User: A binder for this site on nucleus accumbens-associated protein 1 must cover hydrophobic side chains while accommodating the charged and polar groups among them. How does this nanobody meet that problem?

Target: GSASLPAELINQIGNRCHPKLYDEGDPSEKLELVTGTNVYITRAQLMNCHVSAGTRHKVLLRRLLASFFDRNTLANSCGTGIRSSTNDPRRKPLDSRVLHAVKYYCQNFAPNFKESEMNAIAADMCTNARRVVRKSWMP

Starting nanobody: QVQLQESGGGLVQPGGSLRLSCAASGSLESLPILGWYRQPPGKQREWVATIIGERLTFYADSVKGRFAISRDNAKNTVYLQMNDLKPEDTAVYYCNAQRSRESSWGQGTQVTVSS

Advisor: Binder Trp47, Thr50, Ile52 and Phe58 cover the target helix bearing Leu9 and Ile13, while the binder's backbone hydrogen-bonds to target Glu8, Gln12 and Arg16. Numbering is sequential along each chain. Every structure and outcome here is computed, with a model's assessment of the interface standing in for an experiment.

User: What does Ile33Lys/Ile52Asn do to the binder?

Advisor: Both isoleucines touch target Tyr22, and Ile52 also meets target Ile13. The mutant ranks far worse than the start. No reliable pose emerges, plausibly because polar groups replace hydrophobic packing.

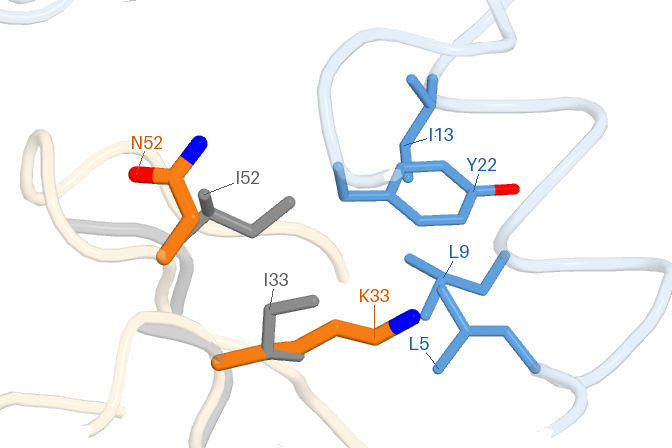
Ile33Lys/Ile52Asn overlaid on the earlier pose near target Ile13 and Tyr22, with old side chains gray, new ones orange and target residues blue. Here and below, any dashes link polar atoms that lie close in one sampled model; the description keeps to bonds found in a majority of the models.

User: And Thr57Arg/Arg101Phe?

Advisor: Binder Thr57 and Arg101 make backbone hydrogen bonds to target Arg16 and Glu24 respectively, and Arg101 also rests against Glu24. The modelled interaction gets weaker. The pose is uncertain, but adding positive charge near arginine and removing it near glutamate could both hurt.

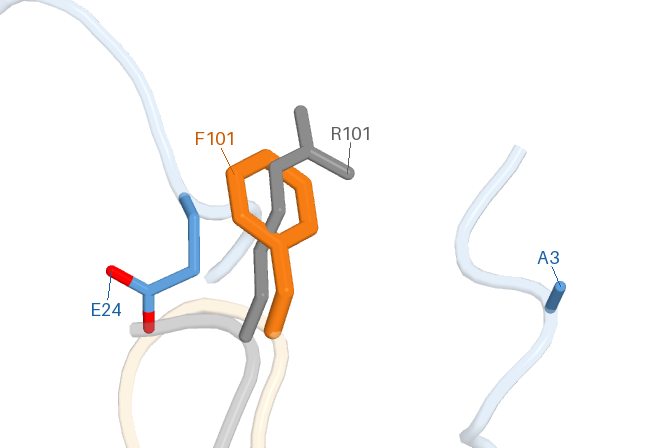
Arg101Phe with target Ala3 and Glu24.

User: What about Phe58Asn/Arg99Lys?

Advisor: Phe58, in CDR2, lies across target Leu9, Gln12 and Ile13; binder Arg99 has no steady partner. The pair is predicted to be severely damaging. The binder cannot be placed confidently, perhaps because asparagine leaves that helix poorly covered.

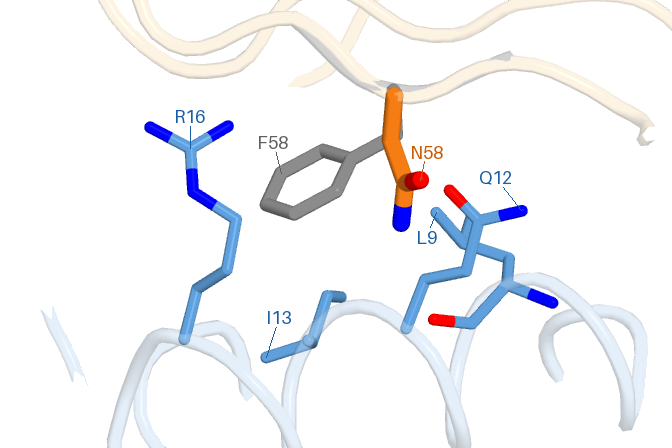
Phe58Asn overlaid on the earlier pose, with target Leu9, Gln12 and Ile13.

User: How does Phe58Ile/Gln98Leu fare?

Advisor: It replaces the same ring, along with a glutamine that hydrogen-bonds to the backbone of target Ala3. It ranks far worse, without a dependable pose. Isoleucine may be a poor substitute for a flat ring, and leucine's side chain cannot hydrogen-bond.

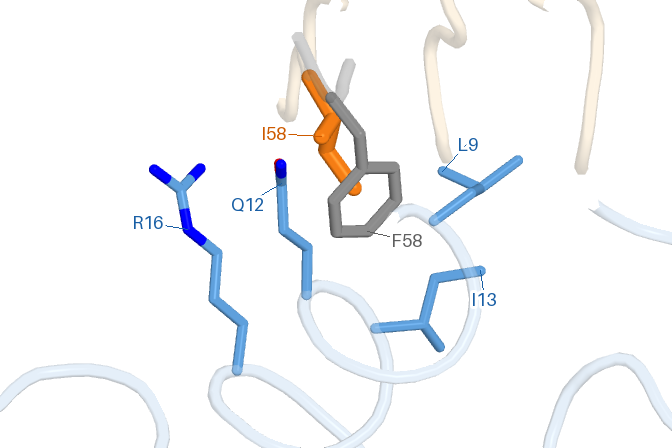
Phe58Ile with target Leu9, Gln12, Ile13 and Arg16.

User: And Ser100Arg/Ser103Asn, in CDR3?

Advisor: These serines only graze target Glu24 and Ser2 respectively. The substitutions are predicted to be tolerated, ranking about level with the start, which remains the running best. Arg100 hydrogen-bonds to the backbone of target Gly25, Asn103 has no steady contact, and binder Gln98 loses its bond to target Ala3, so gain and loss may cancel.

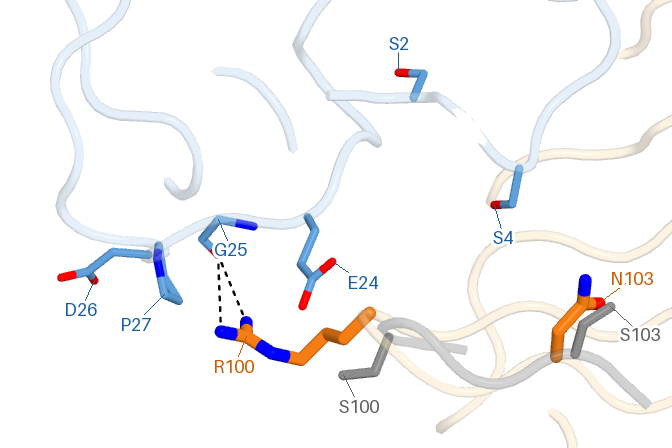
Ser100Arg/Ser103Asn with target Ser2, Glu24 and Gly25.

User: What happens with Thr50Ile/Phe58Ile?

Advisor: Both original residues press on target Leu9. By the model, the mutant is much less likely to bind. Its pose is unresolved, but the result suggests that hydrophobicity cannot replace fit here.

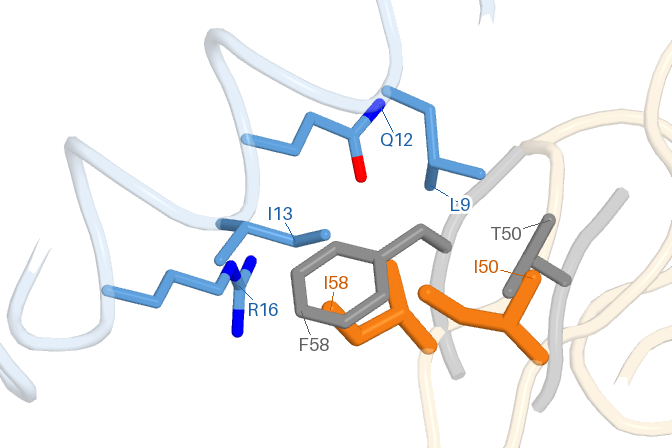
Thr50Ile/Phe58Ile with target Leu9, Gln12 and Ile13.

User: What of Thr57Asp/Arg101His?

Advisor: These again are the residues whose backbones bond to target Arg16 and Glu24. The mutant ranks worse and has no trustworthy pose. Opposite charges at binder position 57 have now fared alike, so the shared loss of Thr57 or Arg101 may matter more than the charge introduced.

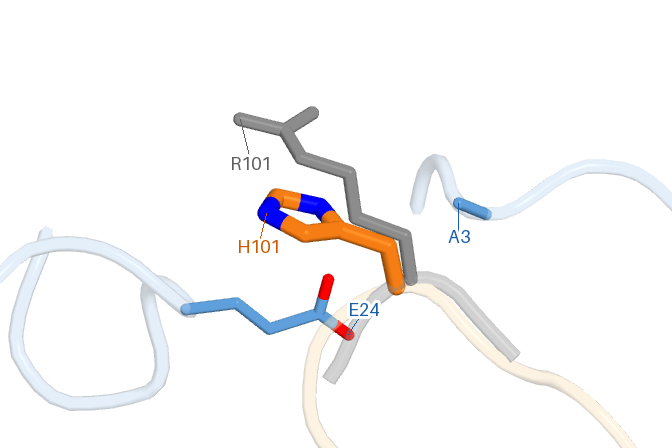
Arg101His overlaid on the earlier pose, with target Ala3 and Glu24.

User: And Thr57Ile/Phe58Trp?

Advisor: Thr57 bonds to target Arg16, beside the ring covering the helix. The modelled interaction gets much weaker. No clear placement emerges; tryptophan may be too bulky, though its effect is not isolated.

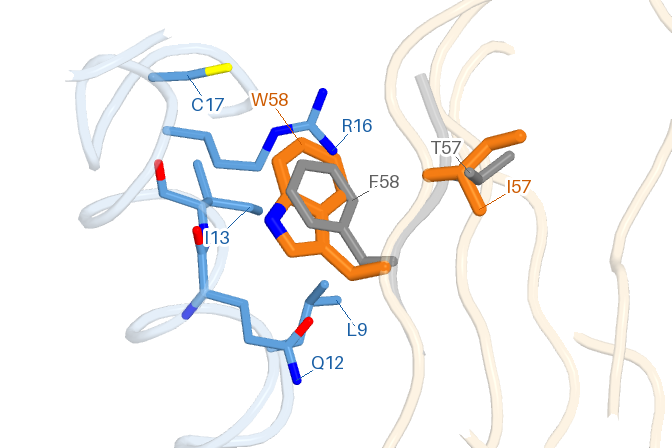
Thr57Ile/Phe58Trp overlaid on the earlier pose, with target Leu9, Ile13 and Arg16.

User: How about Thr50Val/Ser100Tyr?

Advisor: Thr50 touches target Leu9, and Ser100 brushes target Glu24. This ranks far worse. Without a reliable pose, the contacts cannot say whether the lost threonine hydroxyl or the added ring is responsible.

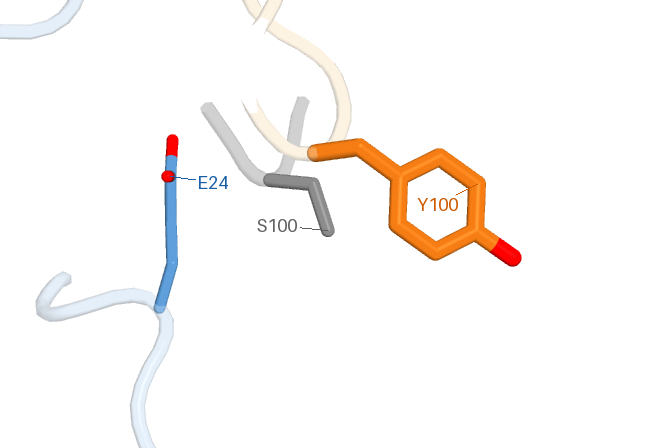
Ser100Tyr overlaid on the earlier pose, with target Glu24.

User: What does Ile33Ala/Arg55Thr do?

Advisor: Ile33 rests on target Tyr22, and binder Arg55 sits near the like charge of target Arg56. The pair is predicted to be advantageous and becomes the running best. The pose shifts: Ala33 meets target Thr55, while the binder's new Thr55 has no steady partner. Binder Ile52 trades target Tyr22 for Thr55 and Phe109, and CDR3 loses its bond to target Ala3 and its packing on Glu24. Reduced repulsion and a smaller side chain may together permit this fit.

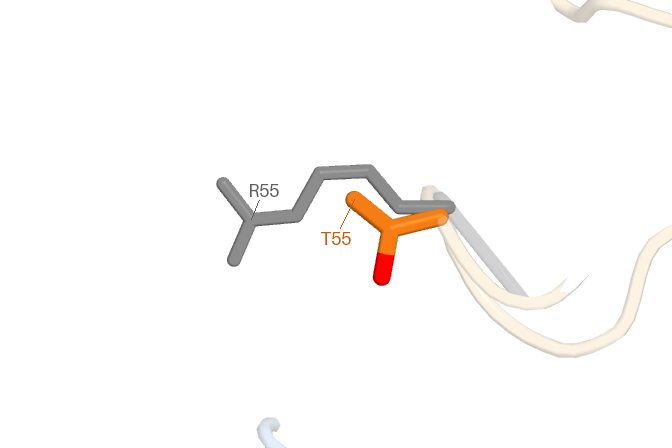
Arg55Thr with the old binder overlaid on the new pose and no target residue close enough to draw.

User: Building on that, what about Leu56Lys/Gln98Arg?

Advisor: Leu56 touches target Phe109, and Gln98 now hydrogen-bonds to target Thr55. The ranking is about unchanged, so neither substitution is kept. In a different pose, Arg98 forms a salt bridge with target Asp26 and contacts Ser28 and Glu29, while binder Lys56 lacks a steady partner. The new contacts may merely replace the old.

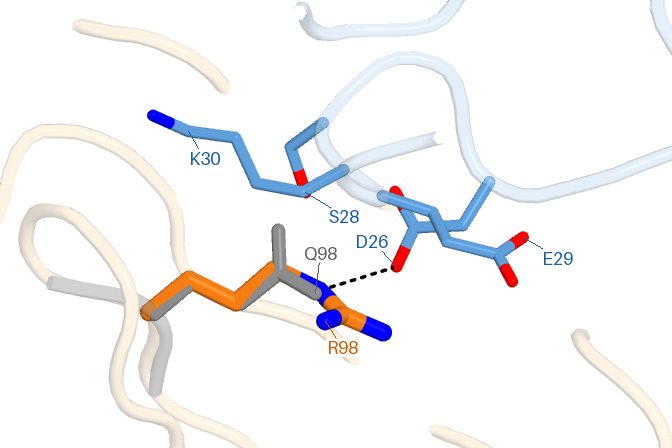
Gln98Arg with the old binder overlaid on the new pose, near target Asp26, Ser28 and Glu29.

User: And Ile52Asn/Leu56Asn?

Advisor: Both original residues touch target Phe109, and Ile52 also reaches target Ile13 and Thr55. The mutant ranks far worse than the running best. It has no settled pose, plausibly because hydrophobic packing is lost.

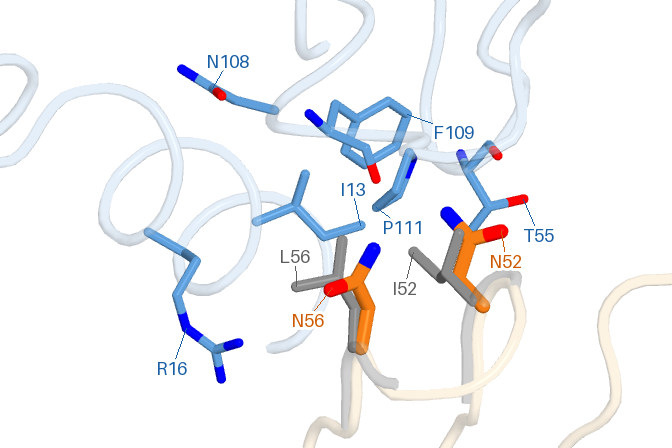
Ile52Asn/Leu56Asn overlaid on the earlier pose, with target Ile13, Thr55 and Phe109.

User: How does Leu56Tyr/Ser100Gln compare?

Advisor: Leu56 lies against target Phe109, while Ser100 now skims target Arg56. The change is predicted to be strongly damaging. Larger side chains might crowd the interface, but there is no dependable pose to show it.

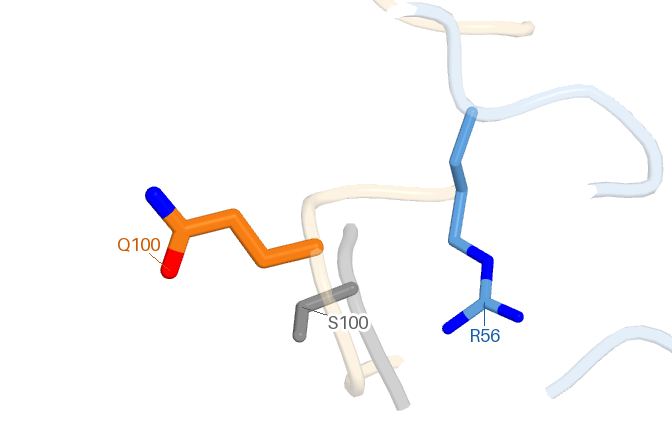
Ser100Gln overlaid on the earlier pose, with target Arg56.

User: What about Ser100His/Arg101Pro?

Advisor: Both original residues lightly touch target Arg56, and Arg101 also grazes target Gly1. The model finds this mutant much less likely to bind and cannot place it confidently. Such slight contacts explain little, though proline could distort CDR3.

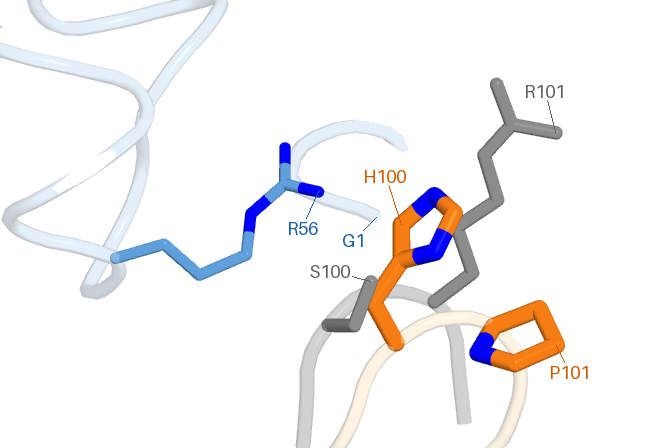
Ser100His/Arg101Pro overlaid on the earlier pose, with target Gly1 and Arg56.

User: And Glu29Ser/Phe58Ile?

Advisor: Glu29 has no steady contact, whereas Phe58 covers target Leu9, Gln12, Ile13 and now Arg16. The mutant ranks far worse, with its pose unresolved. Losing the ring is the likelier cause.

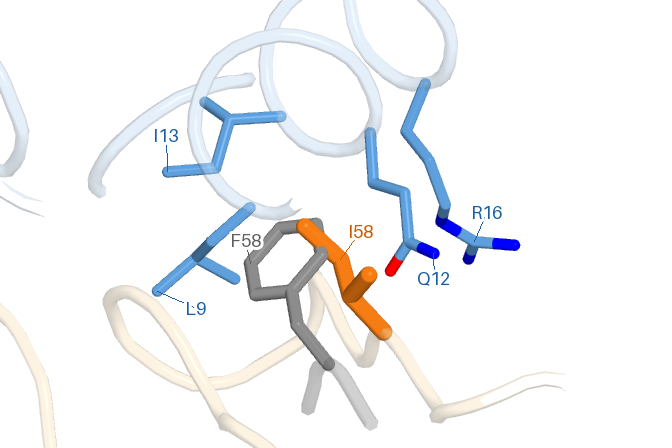
Phe58Ile with target Leu9, Gln12, Ile13 and Arg16.

User: What happens with Leu56Asn/Tyr59Asn?

Advisor: Leu56 contacts target Phe109, and Tyr59 bonds through its backbone to target Gln12. The modelled interaction gets stronger, making this the running best. Asn59 keeps that backbone bond, while Asn56 hydrogen-bonds to target Arg16 and the backbone of Phe109, which may explain the gain. That also points to Ile52Asn as the likelier problem in Ile52Asn/Leu56Asn.

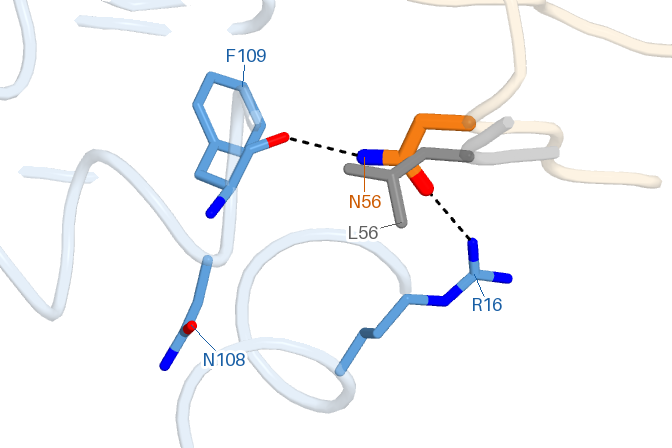
Leu56Asn with target Arg16, Asn108 and Phe109.

User: From there, what does Phe58Tyr/Asn59Asp do?

Advisor: Phe58 covers the helix, and Asn59 holds the backbone bond to target Gln12. The pair is predicted to be severely damaging. No reliable pose emerges; burying a hydroxyl or adding a negative charge could be costly.

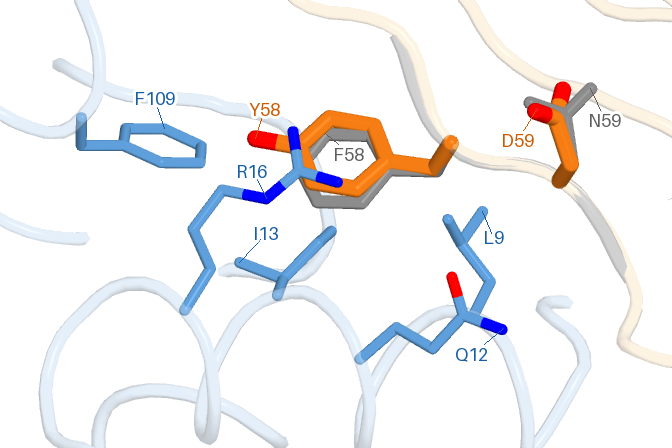
Phe58Tyr/Asn59Asp overlaid on the earlier pose, with target Leu9, Gln12, Ile13 and Arg16.

User: And Pro32Tyr/Ser103Asp?

Advisor: Neither original residue touches the target steadily. The mutant ranks better and becomes the running best. Tyr32 lies against target Thr55, Arg56 and His57. Binder Asp103 just reaches target Arg56, to which binder Arg99 gains a backbone hydrogen bond. Broader packing and complementary charge may both contribute.

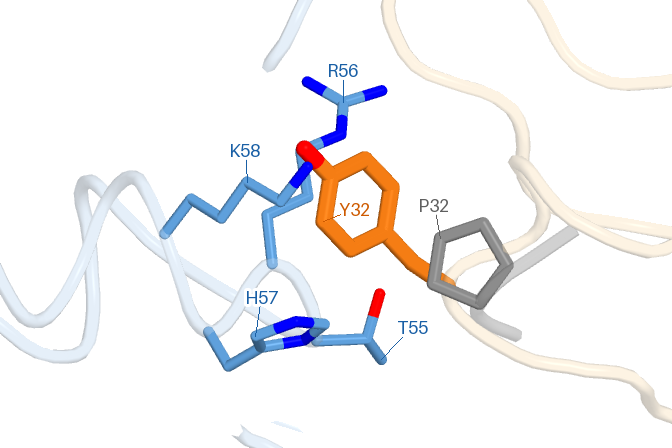
Pro32Tyr with target Thr55, Arg56, His57 and Lys58.

User: Which design is best overall?

Advisor: The one carrying Pro32Tyr/Ile33Ala/Arg55Thr/Leu56Asn/Tyr59Asn/Ser103Asp ranks far better than the start, and its interface is predicted with moderate confidence.

Its sequence: QVQLQESGGGLVQPGGSLRLSCAASGSLESLYALGWYRQPPGKQREWVATIIGETNTFNADSVKGRFAISRDNAKNTVYLQMNDLKPEDTAVYYCNAQRSREDSWGQGTQVTVSS

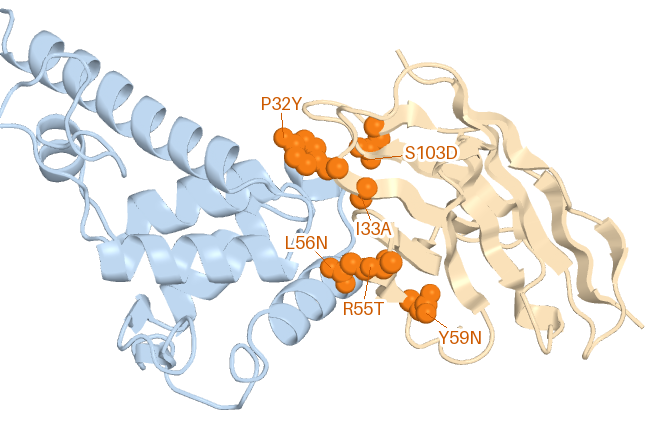
The final complex, with the target pale blue, the binder pale orange and side chains that differ from the start as orange spheres.

User: What does this target want from a binder?

Advisor: The predictions favor a closely fitted core over target Leu9 and Ile13, with binder Phe58 and Ile52 beside Thr50. Binder Tyr37 and Trp47 add packing but are never varied, and positions 57, 59 and 61 supply backbone hydrogen bonds.

Around that core, they favor hydrogen-bonding Asn56 near target Arg16 and Phe109, plus aromatic Tyr32 and small Ala33 against target Thr55. Near target Arg56, neutral binder Thr55 and acidic Asp103 appear suitable. All substitutions come in pairs, so individual credit is inferred.

The predictions argue against making binder position 52 polar or assuming that light CDR3 contacts are free to change. Above all, they disfavor replacing Phe58: every mutant with asparagine, isoleucine, tryptophan or tyrosine there ranks far worse.